Side-chain preferences of an antibody Fv directed at a rice U-box domain

The target is the U-box domain of U-box domain-containing protein 12 from Oryza sativa subsp. japonica: IIPDEFRCPISLELMQDPVIVSSGQTYERSCIQKWLDSGHKTCPKTQQPLSHTSLTPNFVLKSLISQWCEANGIE

The starting Fv is: VH: QVQLVQSGAEVKKPGASVKVSCKASGYTFTRHDIHWVRQAPGQGLEWMGYIDPASGSTKYNEKFKGKATMTSDTSASTAYMELSSLRSDDTAVYYCARNKNITSPLEYWGQGTTVTVSS VL: DIVMTQSPSTLSASVGDRVTITCKASQSISYDLAWYQQKPGKAPKLLISDADDLESGVPSRFSGSGSGTEFTLTISSLQPDDFATYFCQQHYNYPWTFGQGTKLEIK

The two are predicted to dock like this:
């Protein structure tokens, strides 16, 4: 059972490359990039304007997901 | 599969309140927002807002702030919308609905709850 | 708020006709436009998301097009089951807003 905090709010799947947007929300990079590339400048979850469109890797979450996957035999 | 089942029709007098329920099944309740949509008799659709059952966070259309209160009970997989200080122009069918994900429109709809406000 | 304006408000047509319903947004909504069908006494049914993405189980005679501010729903060969009211809805920004509806009637 995948913890909900490890799921992308857009894809609903386990994140492989979690990134943080300026609202503080974390998404799968490819999902949020598609959102931004279509012309949106808002956080999908909160609909608040993003102060910038730079995507910051969430290394802590990526590490937690990796540890969870290893503990549960998931690759 | 995904199903939203709403409480039955209500007849109320002006000034009363009403609480409409929306019981979800076929998915993990806390993973998806529940939206509420109103349709006055013979009229179009109006988005009222949503609740995120995981956090209890809500977003209201400004038109309905102070009129509608959205809540949920995660142990019962049920969302609620309470309408206060009812007036005759609150007479409408009220729908709960769910999107596929936070960027999608409303794929799953409850059957609607008719609220009639008359003196 | 983003105002969605549908035309026409009522459309009379016969089985087999090609019909087109137009939806205009008061500002660009990119491709974030949905189409719903509603029959009397029933909840709306999602037909199309993201302007042209046909929902599973919806007949292929339905199609959508457009981006920015102008969108169309087309039924290529009208069937008896298609007589209903159709709504467009933008899902670009909150509050989400609907067009006023188009009632498709049998001629």
């Amino acid at each position: 059972i995948i913890p909900d905090e490890f799921r992308c709010p857009i894809s609903l799947e386990l994140m492989q490359d979690p990134v943080i947007v300026s609202s503080g929300q974390t998404y799968e990079r490819s999902c949020i990039q598609k959102w931004l590339d279509s012309g949106h400048k808002t956080c999908p979850k909160t609909q608040q304007p993003l102060s910038h469109t730079s995507l910051t890797p969430n290394f802590v979450l990526k590490s937690l997901i990796s540890q969870w996957c290893e503990a549960n035999g998931i690759e | 599969q995904v199903q939203l089942v709403q409480s039955g029709a209500e007849v109320k007098k002006p000034g009363a309140s009403v609480k409409v329920s929306c019981k979800a099944s076929g998915y993990t309740f806390t993973r998806h927002d529940i939206h509420w949509v109103r349709q006055a008799p013979g009229q179009g659709l109006e988005w009222m807002g949503y609740i995120d059952p995981a956090s209890g966070s809500t977003k209201y259309n400004e038109k309905f702030k102070g009129k509608a209160t959205m809540t949920s009970d995660t142990s019962a997989s049920t969302a609620y919308m309470e309408l206060s200080s009812l007036r005759s122009d609150d007479t409408a069918v009220y729908y709960c609905a769910r999107n596929k994900n936070i960027t999608s429109p409303l794929e799953y709809w409850g059957q609607g709850t008719t609220v009639t406000v008359s003196s | 708020d983003i105002v969605m304006t549908q035309s026409p408000s009522t459309l009379s047509a016969s089985v087999g006709d090609r019909v087109t319903i137009t939806c205009k947004a008061s500002q660009s909504i990119s491709y974030d436009l949905a189409w719903y069908q509603q029959k009397p006494g029933k909840a709306p049914k999602l037909l199309i998301s993201d302007a042209d993405d046909l929902e599973s189980g919806v007949p292929s005679r339905f199609s959508g097009s457009g981006s920015g501010t102008e969108f169309t729903l087309t039924i290529s060969s009208l069937q008896p089951d298609d007589f209903a009211t159709y709504f467009c809805q933008q899902h670009y920004n909150y509050p989400w807003t609907f067009g006023q509806g188009t009632k498709l009637e049998i001629k």

Antibody residues are marked HC (heavy chain) or LC (light chain) and numbered sequentially along each chain; unmarked residues are the target's. Initially, the third HC loop lies against Pro9, Ile10, Trp35, Pro44 and Lys45, flanked by HC salt bridges to Asp4 and Lys45, while the LC meets Ser38, His40 and Gln47. All structures and outcomes here are computed predictions, unverified by experiment.

1. The first variant puts tyrosine in place of HC Lys100, which grazes Leu12, and leucine in place of LC Tyr94, which rests against Gln47. In short, binding is likely unchanged, and the starting design remains the incumbent, the best so far. HC Tyr100 covers Leu12 and hydrogen-bonds to the Ser11 backbone, but LC Asp32 loses its bond to His40, perhaps offsetting this.

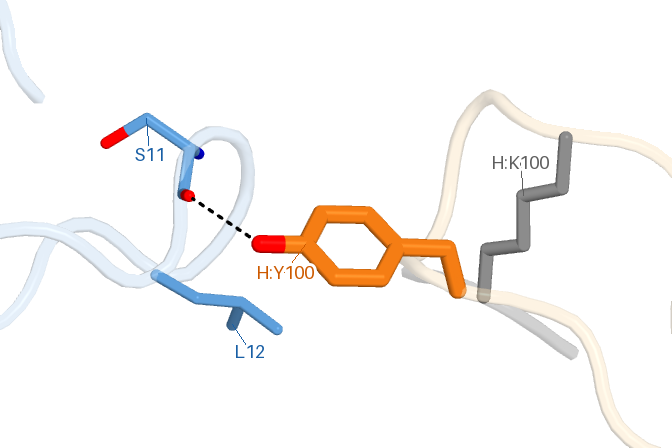
Tyrosine in place of HC Lys100 beside Ser11 and Leu12, with the old side chain gray, the new orange and the target blue. Only one of the repeated predictions is pictured each time, with dashes for its possible hydrogen bonds; the description keeps to bonds found in a majority of the models.

2. Phenylalanine stands in place of LC Tyr31 and leucine in place of LC Asn93, neither original having a steady contact. Relative to the incumbent, this variant probably binds about the same and is set aside. LC Phe31 reaches Ser38 and His40, and LC Leu93 reaches Thr42, gains possibly cancelled by lost HC contacts with Asp4 and Ile10.

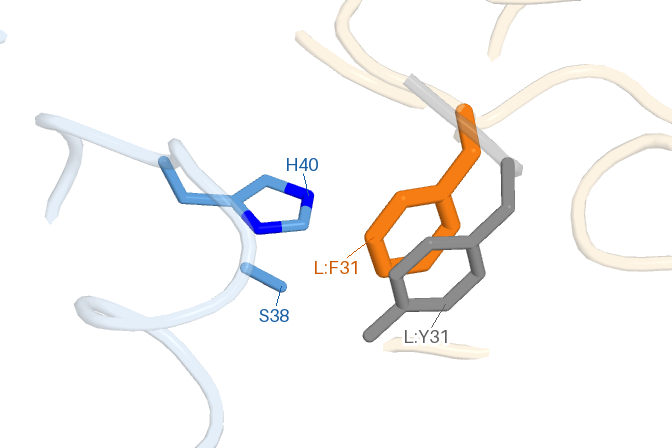
Phenylalanine in place of LC Tyr31, beside Ser38 and His40.

3. Asparagine in place of HC Asp33 and valine in place of LC Ile29 alter two positions lacking stable target contacts. Engagement likely intensifies, and both swaps are kept. Neither new residue touches the target consistently, so the contacts leave this gain unexplained.

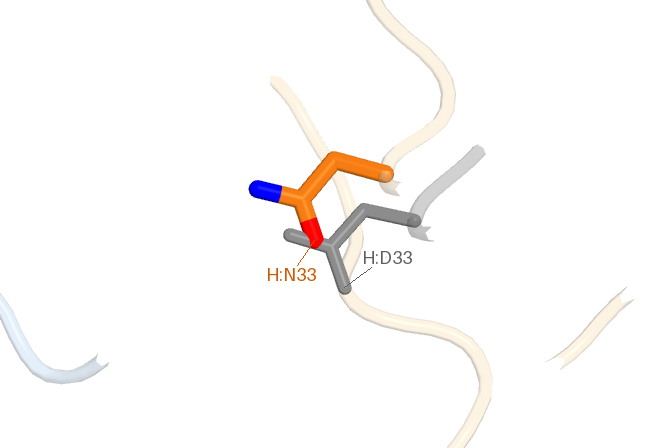
Asparagine in place of HC Asp33, with no target residue near enough to draw.

4. Tyrosine returns in place of HC Lys100, with leucine in place of LC Ser30; the originals only brush Leu12 and Ser38, respectively. The predicted consequence is strengthened binding, making this the incumbent. HC Tyr100 lies against Leu12, LC Leu30 covers Gly39 and His40, and LC Asp32 regains its His40 bond. Burying more surface on both sides plausibly helps, though neither swap is isolated.

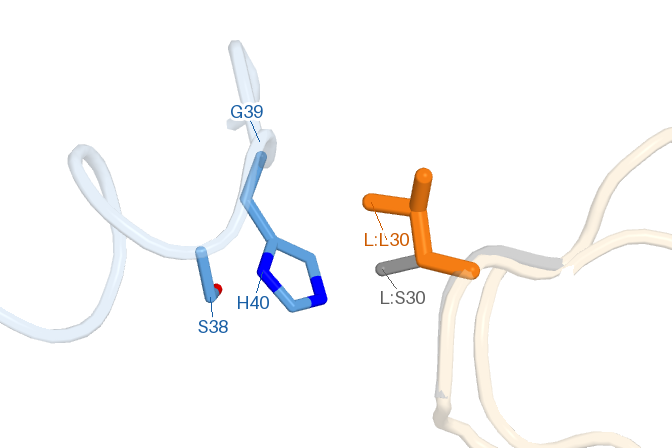
Leucine in place of LC Ser30 near Ser38, Gly39 and His40, with the old binder superposed on the new pose.

5. This variant has threonine in place of LC Tyr31, which skims Ser38, and leucine in place of LC Tyr94, which contacts Thr46 and Gln47. A large affinity loss is predicted, and both are dropped. LC Thr31 makes no steady contact, and LC His91 and LC Trp96 lose hydrogen bonds to Gln47, suggesting a loosened LC grip.

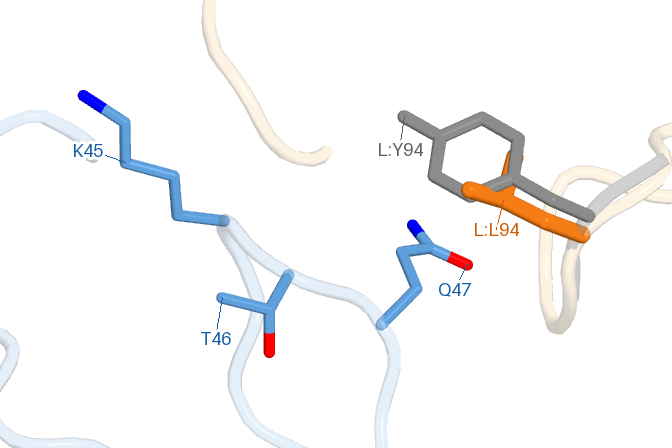
Leucine in place of LC Tyr94, beside Lys45, Thr46 and Gln47.

6. Leucine in place of LC Tyr94 now accompanies valine in place of HC Ile102, which sits among Pro9, Ile10, Pro44 and Lys45. In brief, binding likely stays level, and the incumbent stands. The smaller valine retains those neighbours and the backbone hydrogen bond to Pro9, while LC Leu94 still meets Gln47, which may explain the tolerance.

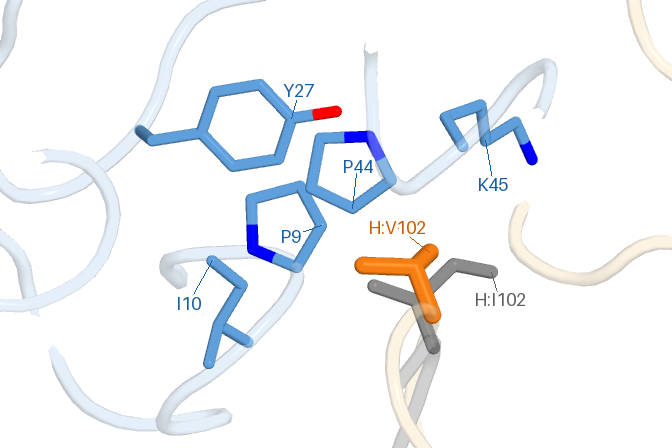
Valine in place of HC Ile102, among Pro9, Ile10, Tyr27, Pro44 and Lys45.

7. Tyrosine goes in place of HC Arg31, which pairs with Asp4 but approaches the like-charged Arg7, and threonine in place of LC Leu30, which covers Gly39 and His40. The variant probably binds as the incumbent does and is not adopted. HC Tyr31 leans on Arg7 and LC Thr30 hydrogen-bonds to His40. Relief of repulsion may balance the lost salt bridges to Asp4 and Lys45.

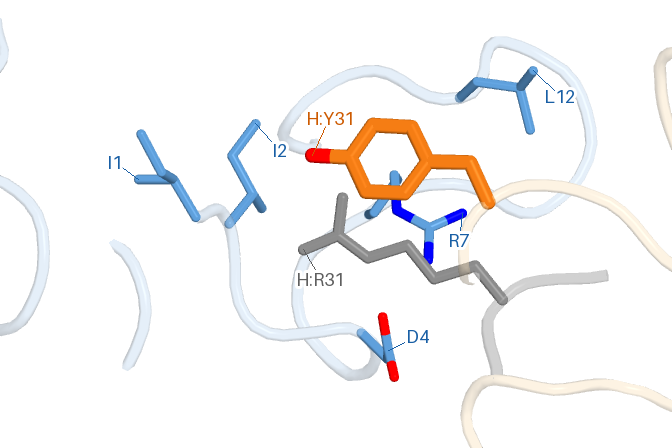
Tyrosine in place of HC Arg31, near Ile2, Asp4 and Arg7.

8. Valine in place of HC Ile102 and leucine in place of LC Tyr94 recur, with histidine in place of LC Tyr92, which rests on His40. Engagement likely strengthens, and all three are carried forward. Only LC His92 distinguishes this from variant 6, so it appears decisive in this background. It merely grazes His40 and Gln47, which does not explain the benefit.

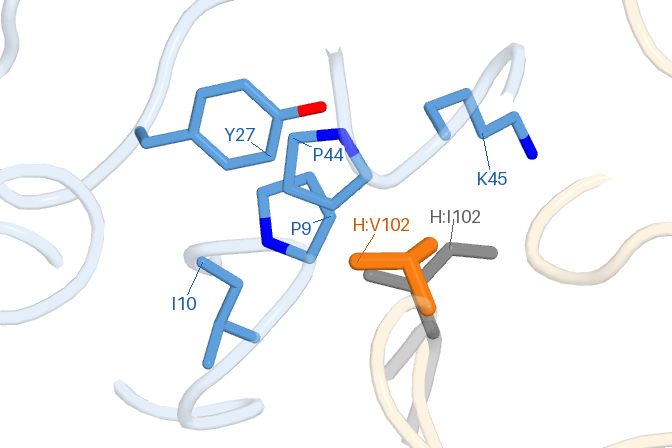
Valine in place of HC Ile102, with Pro9, Ile10, Tyr27, Pro44 and Lys45.

9. Isoleucine stands in place of HC Thr103, which contacts Ile10, Trp35 and Pro44, and threonine in place of LC Tyr31, now bonded to Ser38 and lying against His40. The expected consequence is preserved binding, and neither is kept. HC Ile103 holds the same partners while LC Thr31 disengages; added hydrophobicity at one position might compensate for the other.

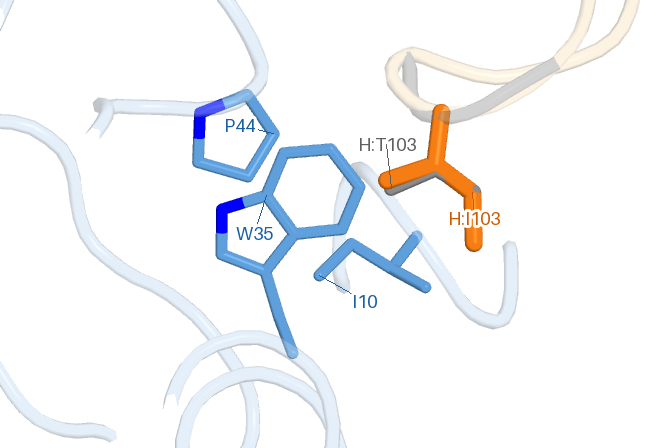
Isoleucine in place of HC Thr103, beside Ile10, Trp35 and Pro44.

10. Tyrosine goes in place of HC His32, which brushes Lys45, and methionine in place of HC Asn101, which touches Ile10 and Leu12 and bonds to the Ile10 backbone. Predicted affinity falls sharply, so the incumbent remains. Methionine preserves the packing but cannot donate the amide's hydrogen bond, a plausible cause. HC Tyr32, only lightly engaged, may also contribute.

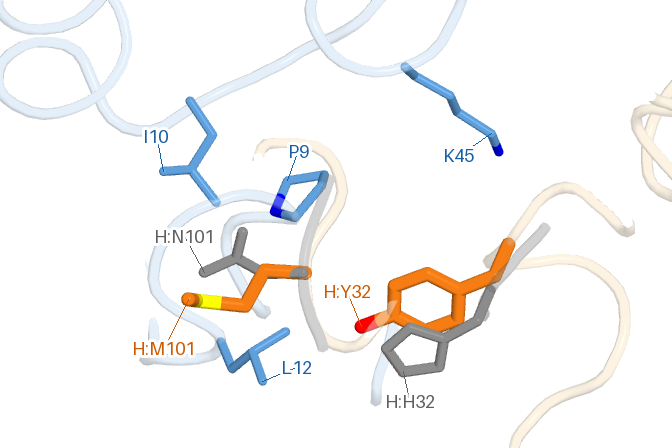
Methionine in place of HC Asn101 and tyrosine in place of HC His32, near Pro9, Ile10, Leu12 and Lys45.

11. Two reversions put aspartate in place of HC Asn33, now hydrogen-bonded to Lys45, and tyrosine in place of LC Leu94, which touches Gln47. The short verdict is likely no change, and neither is retained. HC Asp33 forms a salt bridge with Lys45 and LC Tyr94 bonds to Gln47 through its backbone, apparently an even exchange of polar contacts.

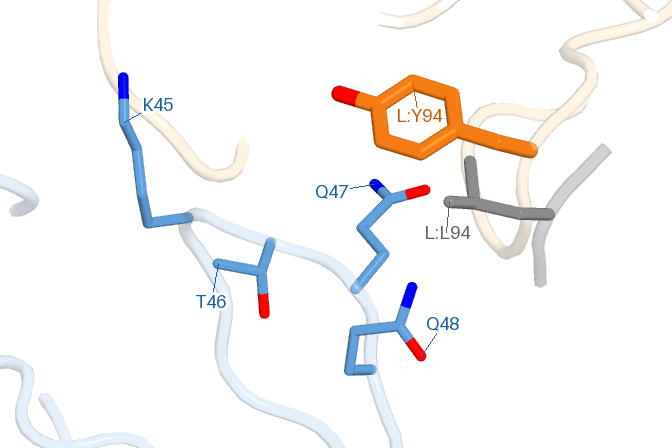
Tyrosine in place of LC Leu94, beside Lys45, Thr46, Gln47 and Gln48.

12. Aspartate in place of HC Asn33, a partner of Lys45, joins threonine in place of LC Tyr31, on Ser38 and His40, and leucine in place of the lightly engaged LC His92. Against the incumbent, this variant probably binds far worse and is discarded. The Lys45 salt bridge forms, LC Thr31 disengages and LC Leu92 remains marginal. The other swaps each appear in a neutral variant, so suspicion falls on leucine or the combination.

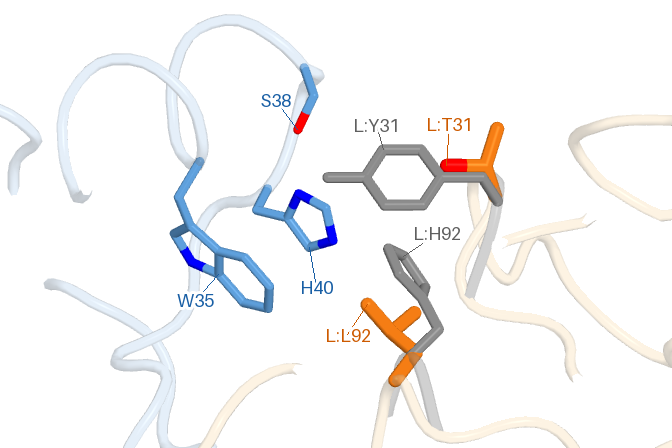
Threonine in place of LC Tyr31 and leucine in place of LC His92, near Trp35, Ser38 and His40.

13. Tyrosine stands in place of HC Arg31, which bonds to the Asp4 and Arg7 backbones, and leucine in place of HC Val102, seated among Pro9, Ile10, Pro44 and Lys45. Engagement likely fades severely, and both are dropped. No reliable binding arrangement emerges. Since variant 7 tolerates the tyrosine, leucine's different branching may fit this hollow poorly.

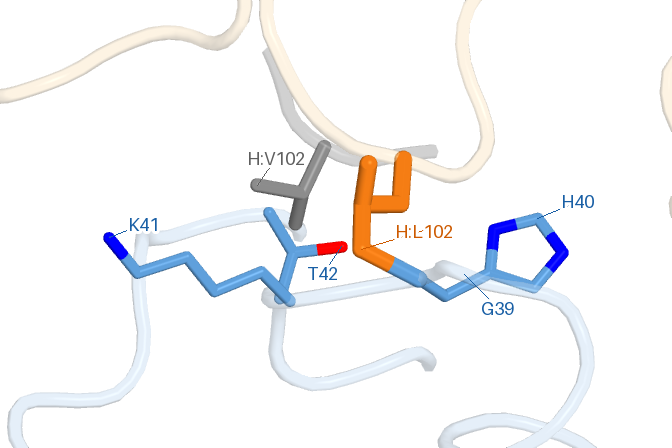
Leucine in place of HC Val102 near Gly39, His40, Lys41 and Thr42, with the old binder superposed on the new pose.

14. Arginine in place of HC Asn99 and aspartate in place of LC Asn93 add charges where no steady contact exists. The modelled consequence is stronger binding, and this becomes the incumbent. HC Arg99 hydrogen-bonds to the Pro44 backbone, while LC Asp93 just skims Gln47. Arginine's reach offers the readier explanation, although the swaps are not separated.

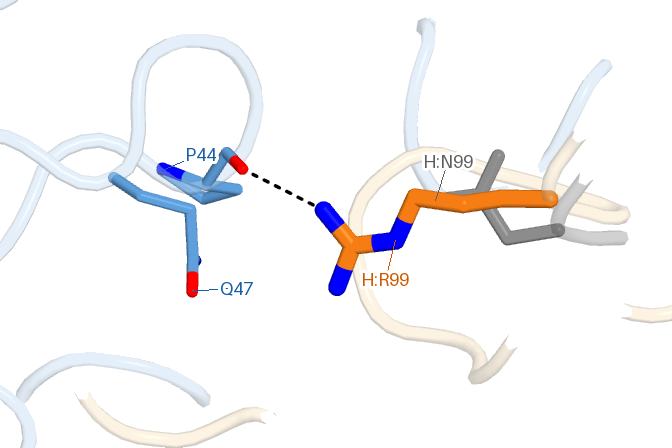
Arginine in place of HC Asn99, beside Pro44 and Gln47.

15. Lysine goes in place of HC Arg99, bonded to Pro44, and isoleucine in place of HC Val102, bonded to Pro9. The prediction is a large affinity loss, leaving the incumbent unchanged. Both hydrogen bonds vanish, although HC Ile102 still fills the hollow. Isoleucine serves in earlier designs, so losing arginine's guanidinium group may matter more.

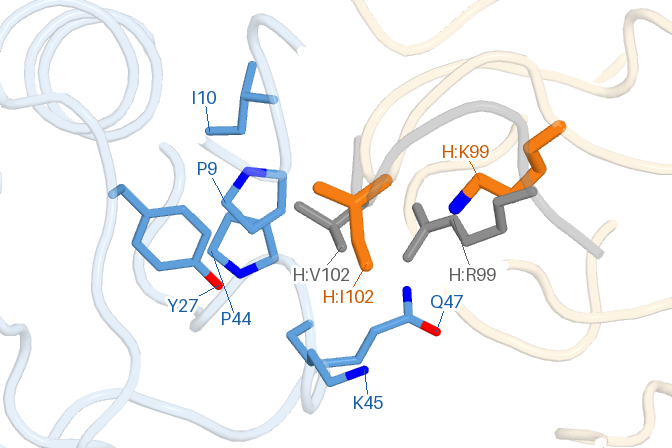
Isoleucine in place of HC Val102 and lysine in place of HC Arg99, near Pro9, Ile10, Pro44 and Lys45.

16. Leucine stands in place of LC His92, which grazes His40 and Gln47, and tyrosine in place of LC Leu94, which rests on Gln47. In short, binding is likely worse, and neither is kept. Both newcomers hydrogen-bond to Gln47, but the HC loses bonds to the Arg7, Lys45 and Thr46 backbones, suggesting a local gain at the other chain's expense.

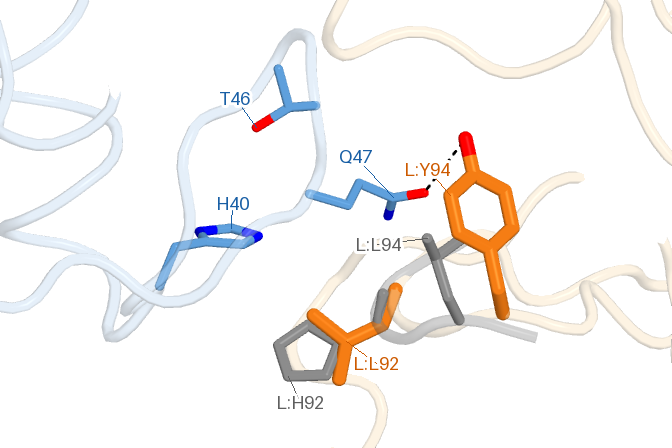
Tyrosine in place of LC Leu94 and leucine in place of LC His92, near His40, Thr46 and Gln47.

17. This variant has threonine in place of HC Tyr50, glutamine in place of LC Tyr31 and tryptophan in place of LC Asp32; the originals hydrogen-bond to Thr46, Ser38 and His40, respectively. It probably binds far worse than the incumbent, which stays. LC Trp32 engages Trp35 and His40, but HC Thr50 loses Thr46, LC Gln31 scarcely reaches Ser38, and HC Arg99 releases Pro44. These losses presumably outweigh the added packing.

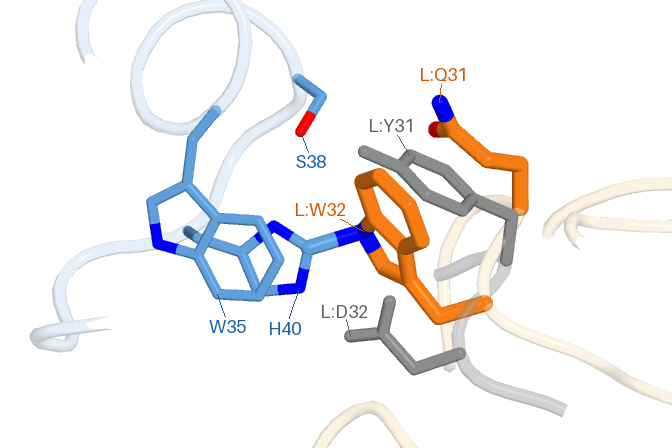
Tryptophan in place of LC Asp32 and glutamine in place of LC Tyr31, near Trp35, Ser38 and His40.

18. Three reversions put isoleucine in place of HC Val102, in the Pro9 hollow, serine in place of LC Leu30, on Gly39 and His40, and tyrosine in place of LC His92, near His40 and Gln47. Engagement likely fades markedly, and none is adopted. HC Ile102 additionally touches Tyr27, while LC Ser30 and LC Tyr92 bond to the Ser38 and Gly39 backbones. HC bonds to Arg7, Lys45 and Thr46 disappear, perhaps because the Fv shifts.

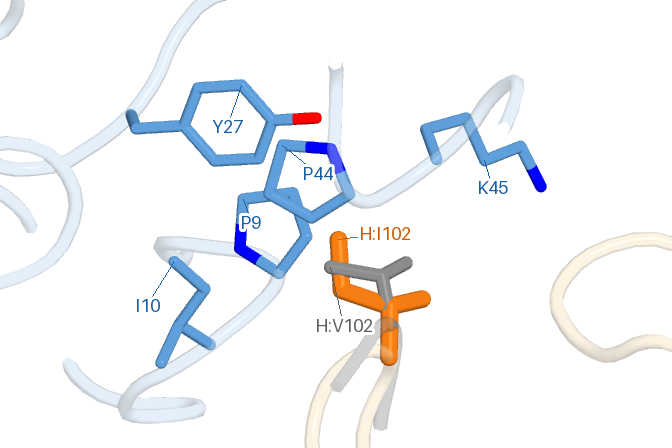
Isoleucine in place of HC Val102, among Pro9, Ile10, Tyr27, Pro44 and Lys45.

The best design is variant 14, predicted to bind far better than the start. It acquires HC Asn33, HC Arg99, HC Tyr100, HC Val102, LC Val29, LC Leu30, LC His92, LC Asp93 and LC Leu94.

Its sequence is: VH: QVQLVQSGAEVKKPGASVKVSCKASGYTFTRHNIHWVRQAPGQGLEWMGYIDPASGSTKYNEKFKGKATMTSDTSASTAYMELSSLRSDDTAVYYCARRYNVTSPLEYWGQGTTVTVSS VL: DIVMTQSPSTLSASVGDRVTITCKASQSVLYDLAWYQQKPGKAPKLLISDADDLESGVPSRFSGSGSGTEFTLTISSLQPDDFATYFCQQHHDLPWTFGQGTKLEIK

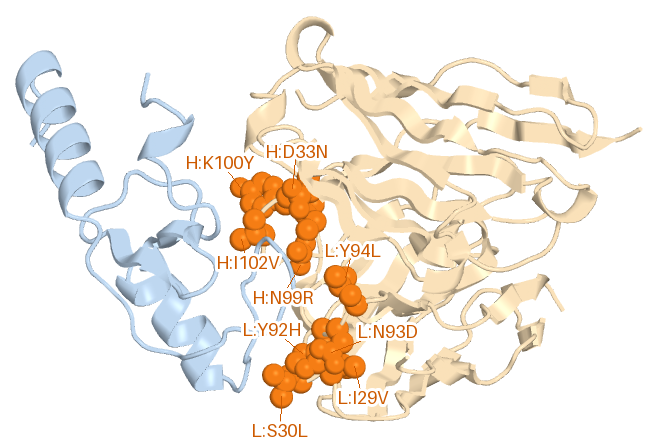
The final complex, with the target pale blue, the binder pale orange and side chains differing from the start as orange spheres.

The predictions favor a third HC loop that covers the target's hydrophobic patch: compact, beta-branched HC Val102 between Pro9 and Pro44, aromatic HC Tyr100 on Leu12, and threonine or possibly isoleucine at HC 103 against Trp35. Around this core they favor hydrogen bonds to the target backbone, from HC Asn101 to Ile10, HC Arg99 to Pro44, HC Asn33 to Lys45 and HC Tyr50 to Thr46. The preferred LC surrounds His40 with nonpolar LC Leu30, aromatic LC Tyr31 and polar LC Asp32, holds Gln47 with LC Leu94 and LC Trp96, and keeps LC His92.

Although the evidence comes from combined swaps, the predictions argue against leucine at HC 102 or LC 92, methionine at HC 101, lysine at HC 99 and threonine at HC 50. They also disfavor new LC contacts gained at the cost of the HC's bonds to the target backbone.